# Substitutions in an antibody Fv directed at bacterial ribosome hibernation promoting factor

The target was bacterial ribosome hibernation promoting factor: MFLELTGQNVKLTDGIRRQISHKFNKLDQFSHMPTKVHVVLSVHKLEHKIQATMHLPQNDLHAVASSKDMYKTIDMVLHKLKTQLNKVKDKMTAHH

The starting Fv, numbered sequentially along each chain, was: VH: QVQLVQSGAEVKKPGASVKVSCKASGYTFTDYEIGWFRQAPGQGLEWIGDIYPNVHLTNYNEIFKGKATMTADTSTNTAYMELSSLRSEDTAVYYCSRSSFDGSKVYWGQGTLVTVSS VL: DIQMTQRPDSLSASVGDRVTMSCKSSQSIYDSYTGKDMLTWYQQKPGQPPKLLIYWASKRASGVPDRFSGSGSGTDFTFTISSLQPEDIATYYCQNHYDTPKTFGQGTKVEIK

Computed backbone of the complex, before any changes:
């Protein structure tokens, strides 16, 4: 997995970089495919928003979440991506 | 037991390149970042950058961009750092390190002396 | 870039003495996401790699003796050896773990009189 992080009007501290890297690393173990993931972080007032685009061979997956806690928002985006990955895997195995 | 074993000392001429290796054992290589540092003789420590091996996320000190290239091979549990266009001021001991997620545990390689002389 | 300034550059003390050194960052290194001051203290003995002593400004790493402690917040940090031992001869570095570049202080060299 190739991971890119972009901060829009928010500082990407070392703590945030380590958290995203650690948690997305666990998601890569789930996919077993060479993928590119672009993660965009932003903060507006008290809303911590994360947008993730995962580029798979046949399609892109998109997840968006926001909350008052950036770490919680990371978990919400990962959950949405994992749910979508499970659906993609189910379609691939159903072709038997 | 966590171990980071670095490649041996190197002597290079100005303008050459060097690739330092850092072989990890005793832990799941893909779960942790690898940091790279240098220390010139009699000088302090400089952070070069870090790499998350499985997600290929790199973060460089700006002064090393275009100078250092960090890579990782997850099939051999080995991290690499290549330095290009070597100059005499690049003479230093180069270290790899592995930090725990929260920074509470840090393991260091033994260091690799790179000497650049004509 | 965050600059880390250590003082003094060197010191000499007797076995059993209390030793104190400072580290000052050019801007706050408090991370609101972790709730911690992202300062690390390392010990480096001649010919050896650095060893982690303190993380989060004040938290002792596992296996580090109780005589080593850290304190401070924001921009002003202090490292203390409560009773200097012969094996504590080393150079001590602070490092910013808040932002990149993850800069080090220039170090404080500790010697025995």
């Amino acid at each position: 997995m190739f991971l890119e992080l972009t901060g829009q009007n928010v500082k990407l501290t070392d703590g945030i970089r380590r958290q995203i890297s650690h948690k997305f690393n666990k998601l890569d173990q789930f996919s077993h495919m060479p993928t590119k993931v672009h993660v965009v972080l932003s903060v507006h007032k008290l809303e911590h928003k994360i947008q993730a685009t995962m580029h798979l061979p046949q399609n892109d997956l998109h997840a968006v979440a926001s909350s008052k806690d950036m770490y919680k928002t990371i978990d919400m985006v990962l959950h949405k991506l994992k749910t979508q990955l499970n659906k993609v895997k189910d379609k691939m195995t159903a072709h038997h | 037991q966590v171990q980071l074993v670095q490649s041996g000392a190197e002597v290079k001429k100005p303008g050459a390149s060097v690739k330092v290796s850092c072989k990890a054992s005793g832990y799941t290589f893909t779960d942790y970042e690898i940091g790279w540092f240098r220390q010139a003789p009699g000088q302090g420590l400089e952070w070069i950058g870090d790499i998350y091996p499985n997600v290929h996320l790199t973060n460089y000190n700006e002064i090393f961009k275009g100078k250092a290239t960090m890579t990782a091979d997850t099939s051999t549990n080995t991290a690499y750092m290549e330095l290009s266009s070597l100059r005499s001021e690049d003479t230093a001991v180069y270290y790899c390190s592995r930090s725990s997620f929260d920074g509470s545990k840090v393991y260091w390689g033994q260091g690799t002396l790179v000497t650049v002389s004509s | 870039d965050i600059q880390m300034t250590q003082r003094p550059d060197s010191l000499s003390a007797s076995v059993g003495d209390r030793v104190t050194m400072s580290c000052k960052s050019s801007q706050s290194i408090y991370d609101s996401y972790t709730g911690k001051d992202m300062l690390t203290w390392y010990q480096q003995k001649p010919g050896q790699p650095p060893k982690l002593l303190i993380y989060w400004a004040s938290k002792r790493a596992s296996g580090v003796p109780d005589r080593f402690s850290g304190s401070g917040s924001g921009t002003d940090f202090t490292f203390t050896i409560s009773s200097l031992q012969p094996e504590d001869i080393a150079t001590y570095y602070c490092q910013n773990h808040y932002d990149t570049p993850k800069t080090f202080g220039q170090g404080t060299k500790v010697e025995i009189k």

All structures and outcomes here were predicted, and none rests on a binding measurement.

## Heavy-chain V55I and F101I

Heavy-chain Val55, in CDR-H2, contacted target Leu3 and Asn25, while Phe101, in CDR-H3, lay against target Arg18, Gln19 and His22. The variant was predicted to bind more strongly and became the baseline. Ile55 met target Met1, Asn25 and Asp28, and Ile101 retained a backbone hydrogen bond to Arg18. Heavy-chain Thr30 and Asp31 gained hydrogen bonds, but neither substitution could be credited alone.

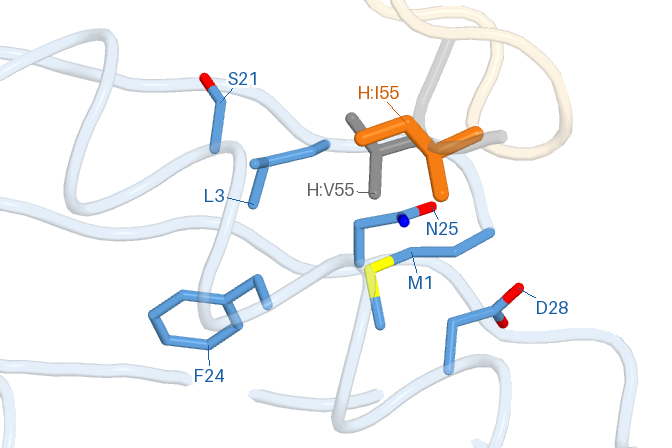
Heavy-chain V55I near target Met1, Leu3, Asn25 and Asp28, with the old side chain gray, the new one orange and target residues blue. Only one of the repeated predictions is pictured each time, with dashes for its possible hydrogen bonds; only those that persist from model to model count as bonds in the text.

## Heavy-chain E33A and I55V

Heavy-chain Glu33, in CDR-H1, formed a salt bridge with target Arg18, and Ile55 touched target Met1, Asn25 and Asp28. Upon substitution, the modelled complex formed far less readily. No reliable pose emerged. Since the starting design had accommodated Val55, losing the salt bridge was the likelier cause.

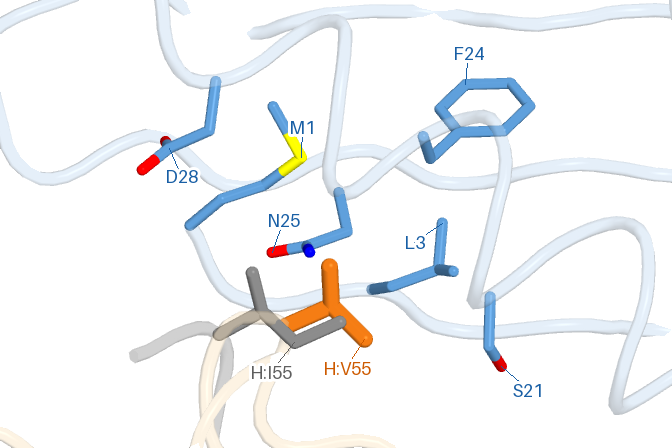
Heavy-chain I55V near target Met1, Asn25 and Asp28.

## Heavy-chain H56N

Heavy-chain His56 rested against target Phe2. With asparagine introduced, predicted binding stayed about level, and the baseline stood. Asn56 kept the contact, which apparently needed no ring.

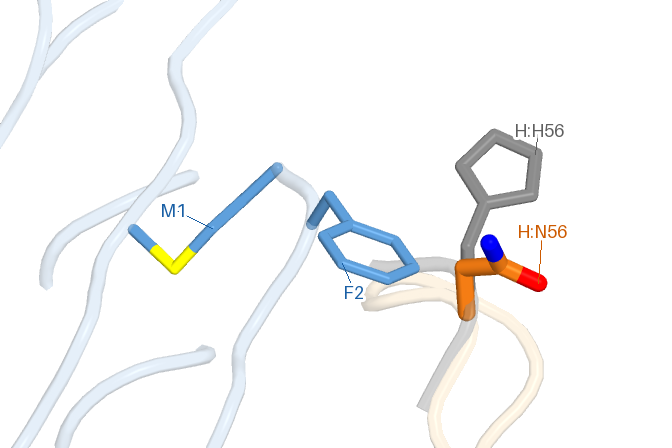
Heavy-chain H56N beside target Met1 and Phe2.

## Light-chain Y98F

Light-chain Tyr98, in CDR-L3, touched target Lys11 and Thr13 and made a backbone hydrogen bond with Asp14. Computed affinity held with phenylalanine, which was not adopted. Phe98 lost only the Lys11 contact, suggesting that the hydroxyl contributed little.

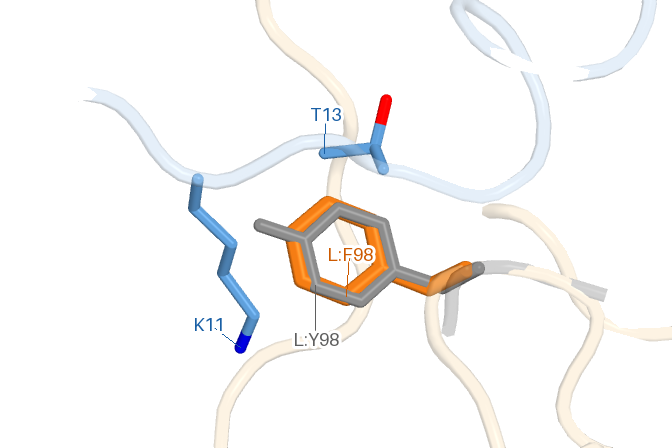
Light-chain Y98F beside target Lys11 and Thr13.

## Light-chain D99Y

Light-chain Asp99 formed a salt bridge with target Lys11. Tyrosine was expected to tighten binding and entered the baseline. Its ring spread across target Lys11, Leu12 and Thr13, and this broader packing probably outweighed an exposed ion pair.

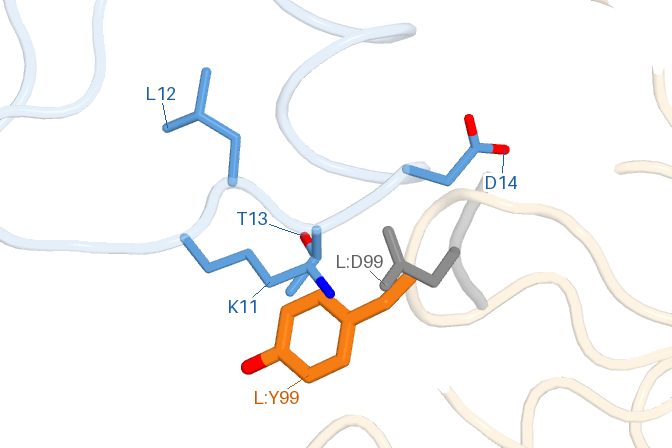
Light-chain D99Y along target Lys11, Leu12 and Thr13.

## Heavy-chain H56I

Heavy-chain His56 touched target Phe2 and hydrogen-bonded to the Met1 backbone. The isoleucine variant was predicted to bind less strongly and was set aside. Ile56 still met both residues, but neighbouring Ile55 lost its packing and backbone bond with target Leu3. Branching near the backbone may have disturbed this pairing.

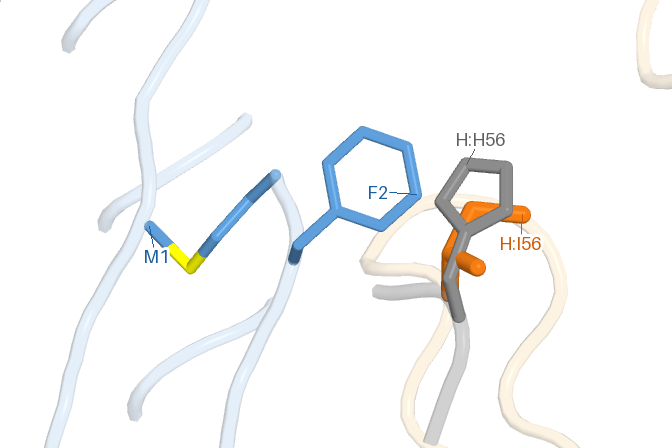
Heavy-chain H56I beside target Met1 and Phe2.

## Heavy-chain I55T and L57F

Heavy-chain Ile55 contacted target Met1, Leu3, Ser21 and Asn25, and Leu57 lay on target Leu3 and Leu5. After both substitutions, the complex was computed to form far less readily, so neither was kept. The pose was uncertain. Polar threonine may have suited this largely hydrophobic patch poorly, although the two effects were not separated.

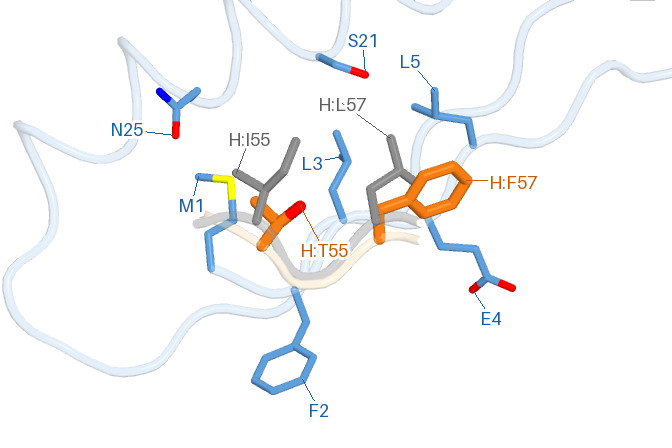
Heavy-chain I55T and L57F, overlaid on the baseline pose, near target Met1, Leu3 and Leu5.

## Heavy-chain Y52R and light-chain Y99D

Heavy-chain Tyr52 lay against Ser21, His22 and Asn25 of a target helix, and light-chain Tyr99 covered target Lys11 to Thr13. Introducing both substitutions gave looser predicted binding, and the baseline remained. Arg52 hydrogen-bonded to target Ser21 but left His22, while Asp99 traded broad packing for its former salt bridge. Reversing D99Y could alone have explained the decline.

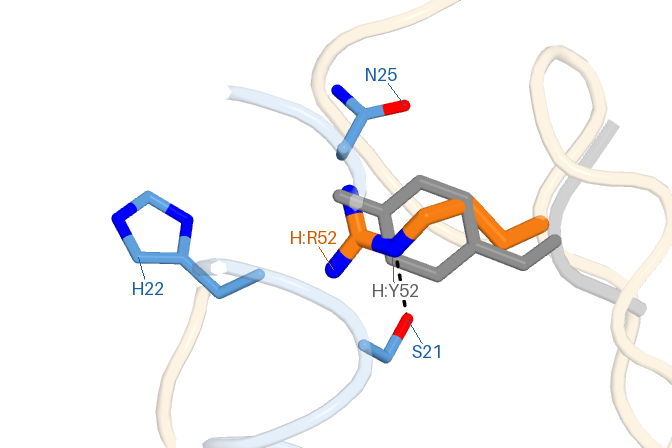
Heavy-chain Y52R beside target Ser21, His22 and Asn25.

## Heavy-chain L57R

Heavy-chain Leu57 touched Leu3 and Leu5 on a target strand. Predicted affinity fell sharply with arginine, which was discarded. No dependable pose was found, plausibly because a positive charge had been placed against leucines and near target Arg17.

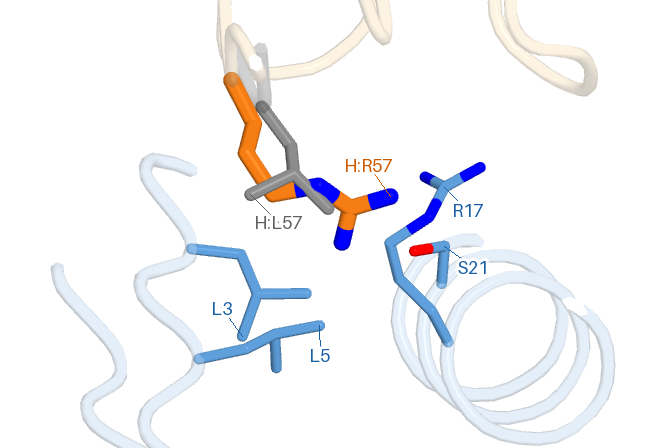
Heavy-chain L57R, overlaid on the baseline pose, near target Leu3, Leu5 and Arg17.

## Light-chain Y33R

Light-chain Tyr33, in CDR-L1, packed against target Tyr71. Arginine was expected to weaken binding and was not retained. Arg33 still reached Tyr71, but light-chain Tyr99 lost target Leu12. A flexible, charged side chain probably fitted this surface less well than a ring.

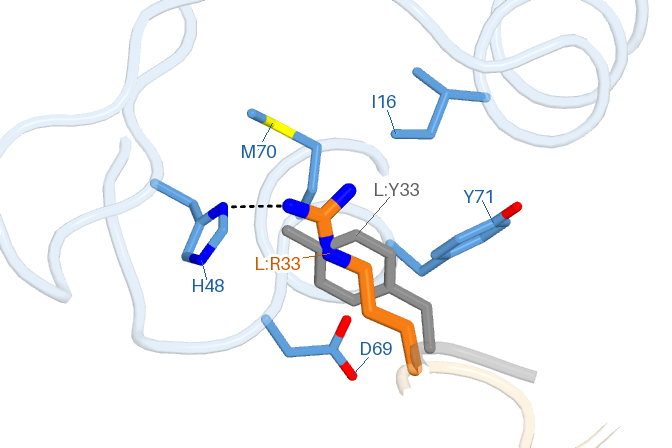
Light-chain Y33R near target Ile16, His48, Met70 and Tyr71.

## Heavy-chain I55V and I101N

Heavy-chain Ile55 contacted target Met1, Leu3, Ser21 and Asn25, while Ile101 touched target His22 and bonded through its backbone to Arg18. The variant was predicted to bind far less strongly and was dropped. Val55 lost only Met1, whereas Asn101 merely grazed Arg18. This suggested, without isolating it, a need for hydrophobic bulk at position 101.

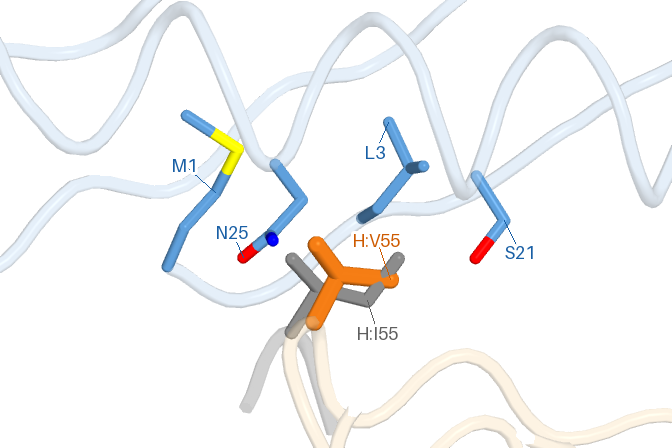
Heavy-chain I55V near target Met1, Leu3, Ser21 and Asn25.

## Light-chain T34E

Light-chain Thr34 rested on target Tyr71. Upon substitution with glutamate, the modelled complex formed more readily, and this design became the baseline. Glu34 kept the packing and added a hydrogen bond, presumably because its longer side chain could reach the tyrosine hydroxyl.

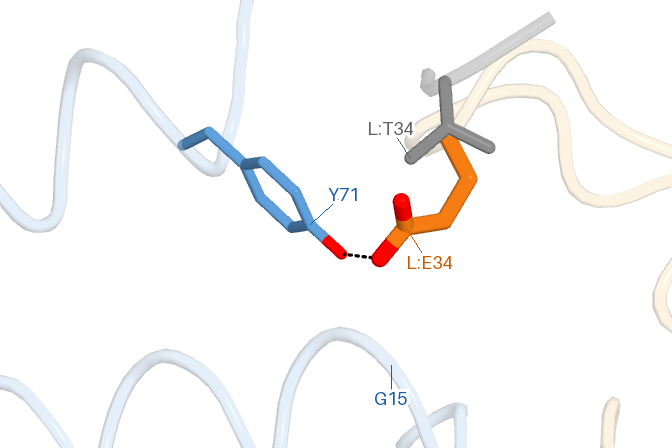
Light-chain T34E near target Gly15 and Tyr71.

## Heavy-chain D50E

Heavy-chain Asp50 sat close to the like charge of target Asp14. Introducing glutamate gave much looser predicted binding, so aspartate stayed. The contacts were unchanged and did not explain the loss, though a longer side chain might have increased repulsion.

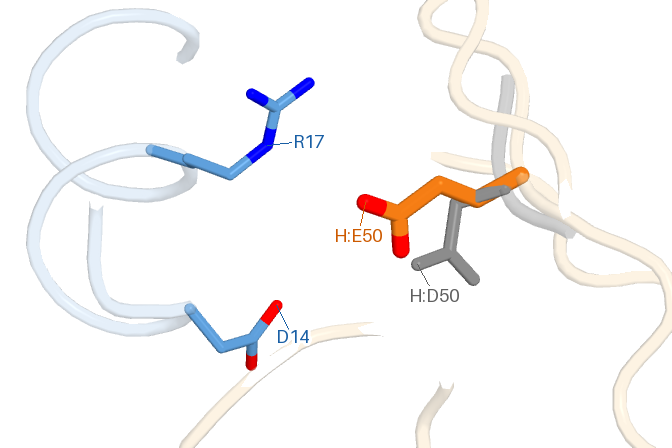
Heavy-chain D50E near target Asp14 and Arg17.

## Heavy-chain N54Y

Heavy-chain Asn54 hydrogen-bonded to target Asn25 and Asp28. Computed affinity dropped steeply with tyrosine, which was rejected. The binder could not be placed reliably, and the bulky ring was probably unable to reproduce the amide's bonds.

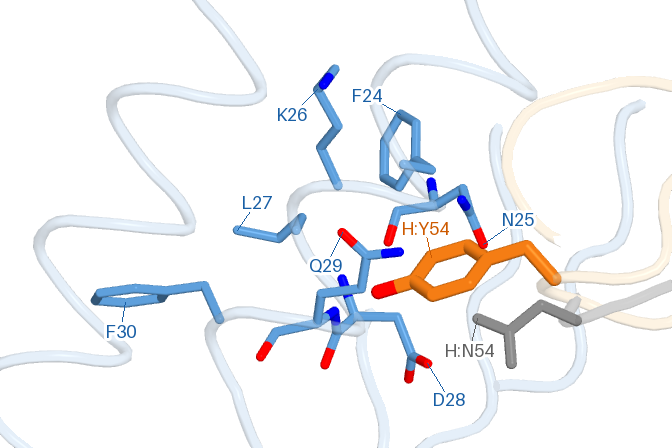
Heavy-chain N54Y, overlaid on the baseline pose, near target Asn25, Asp28 and Gln29.

## Heavy-chain E33G

Heavy-chain Glu33 lay against target Arg18. Glycine was expected to make binding far weaker, and the baseline stood. As with the design containing E33A, no credible pose resulted, supporting a role for the acidic side chain beside Arg18.

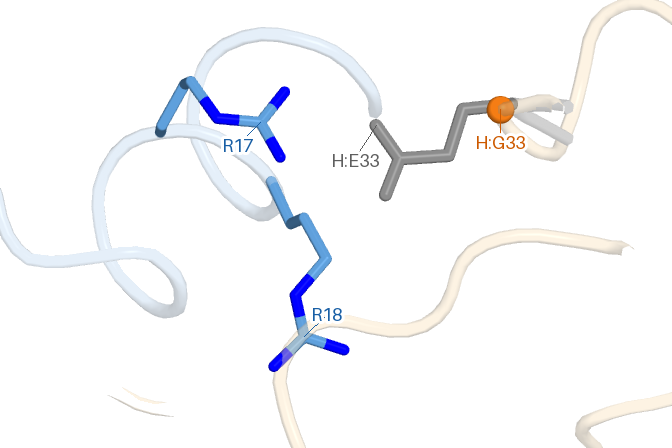
Heavy-chain E33G, overlaid on the baseline pose, near target Arg17 and Arg18.

## Heavy-chain Y52F and L57F

Heavy-chain Tyr52 contacted target Ser21, His22 and Asn25, and Leu57 touched target Leu3. The variant was predicted to bind more strongly and became the baseline. Phe52 preserved its contacts, while Phe57 spanned target Leu3, Leu5, Arg17 and Ser21. Fuller packing between strand and helix may have helped, though neither substitution was tested alone. The result also cast more suspicion on I55T in the earlier pairing with L57F.

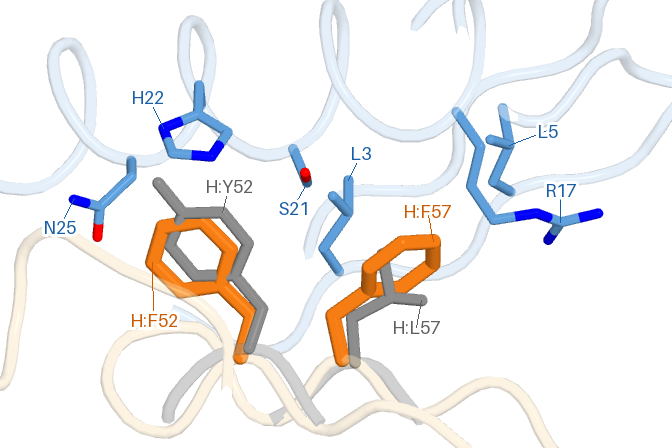
Heavy-chain Y52F and L57F near target Leu3, Leu5, Arg17, Ser21 and His22.

## Heavy-chain H56N on the Phe52 and Phe57 baseline

Heavy-chain His56 still touched target Phe2 and hydrogen-bonded to the Met1 backbone. With asparagine, the modelled complex formed about as readily, and histidine was retained. Asn56 reproduced both interactions, consistent with either polar side chain serving here.

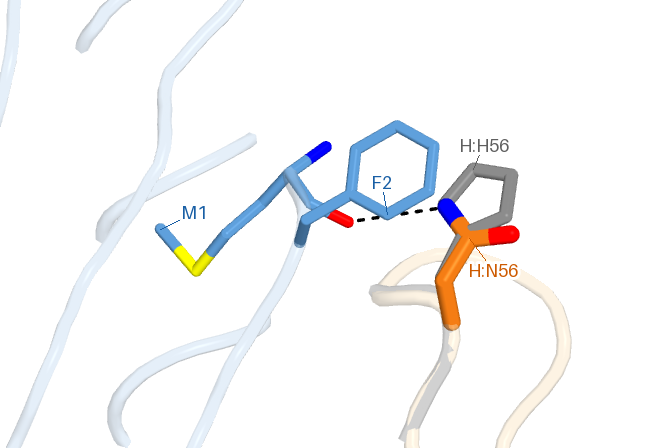
Heavy-chain H56N beside target Met1 and Phe2.

## Heavy-chain N54L and light-chain Y33W

Heavy-chain Asn54 bonded to target Asn25 and Asp28. Light-chain Tyr33 contacted target Ile16, His48, Met70 and Tyr71, with a hydrogen bond to His48. Introducing both substitutions gave far looser predicted binding, and neither was kept. No trustworthy pose was obtained. Leucine could not supply the amide's bonds and tryptophan may have crowded its site, but their effects were not separable.

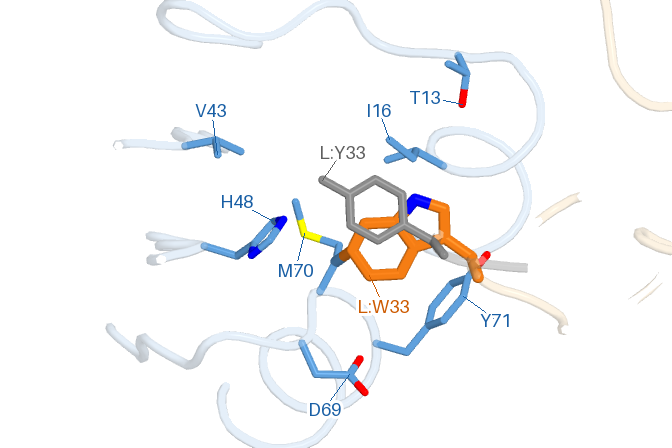
Light-chain Y33W near target Ile16, His48, Met70 and Tyr71.

## The resulting design and the target's preferences

The best design carried heavy-chain Y52F, V55I, L57F and F101I with light-chain T34E and D99Y. It had a confidently modelled interface and was predicted to bind far more strongly than the starting Fv.

Its sequence was: VH: QVQLVQSGAEVKKPGASVKVSCKASGYTFTDYEIGWFRQAPGQGLEWIGDIFPNIHFTNYNEIFKGKATMTADTSTNTAYMELSSLRSEDTAVYYCSRSSIDGSKVYWGQGTLVTVSS VL: DIQMTQRPDSLSASVGDRVTMSCKSSQSIYDSYEGKDMLTWYQQKPGQPPKLLIYWASKRASGVPDRFSGSGSGTDFTFTISSLQPEDIATYYCQNHYYTPKTFGQGTKVEIK

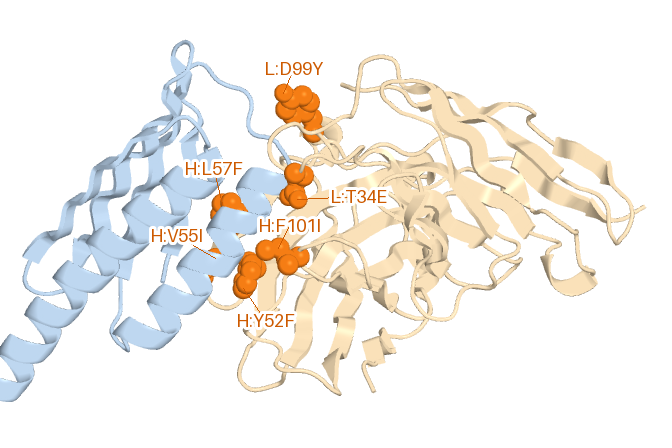
The final complex, with the target pale blue, the binder pale orange and side chains differing from the start as orange spheres.

In the heavy chain, the predictions favored hydrophobic Ile55 and Phe57 against the target strand around Leu3, and Phe52 and Ile101 against the helix around His22, although these arrived in pairs. They also favored keeping Asn54 for its bonds to target Asn25 and Asp28, and Glu33, despite its lack of a direct contact in the final model. Position 56 accepted histidine or asparagine.

In the light chain, they favored Tyr33 and a hydrogen-bonding Glu34 beside target Tyr71, either tyrosine or phenylalanine at 98, and tyrosine over aspartate at 99, along target Lys11 to Thr13.

The predictions argued against arginine at heavy-chain 57 or light-chain 33 and, in the heavy chain, against shortening Glu33, lengthening Asp50, or placing tyrosine at 54 or isoleucine at 56. Polar residues at heavy-chain 55 and 101 also appeared best avoided, though that evidence came only from paired substitutions.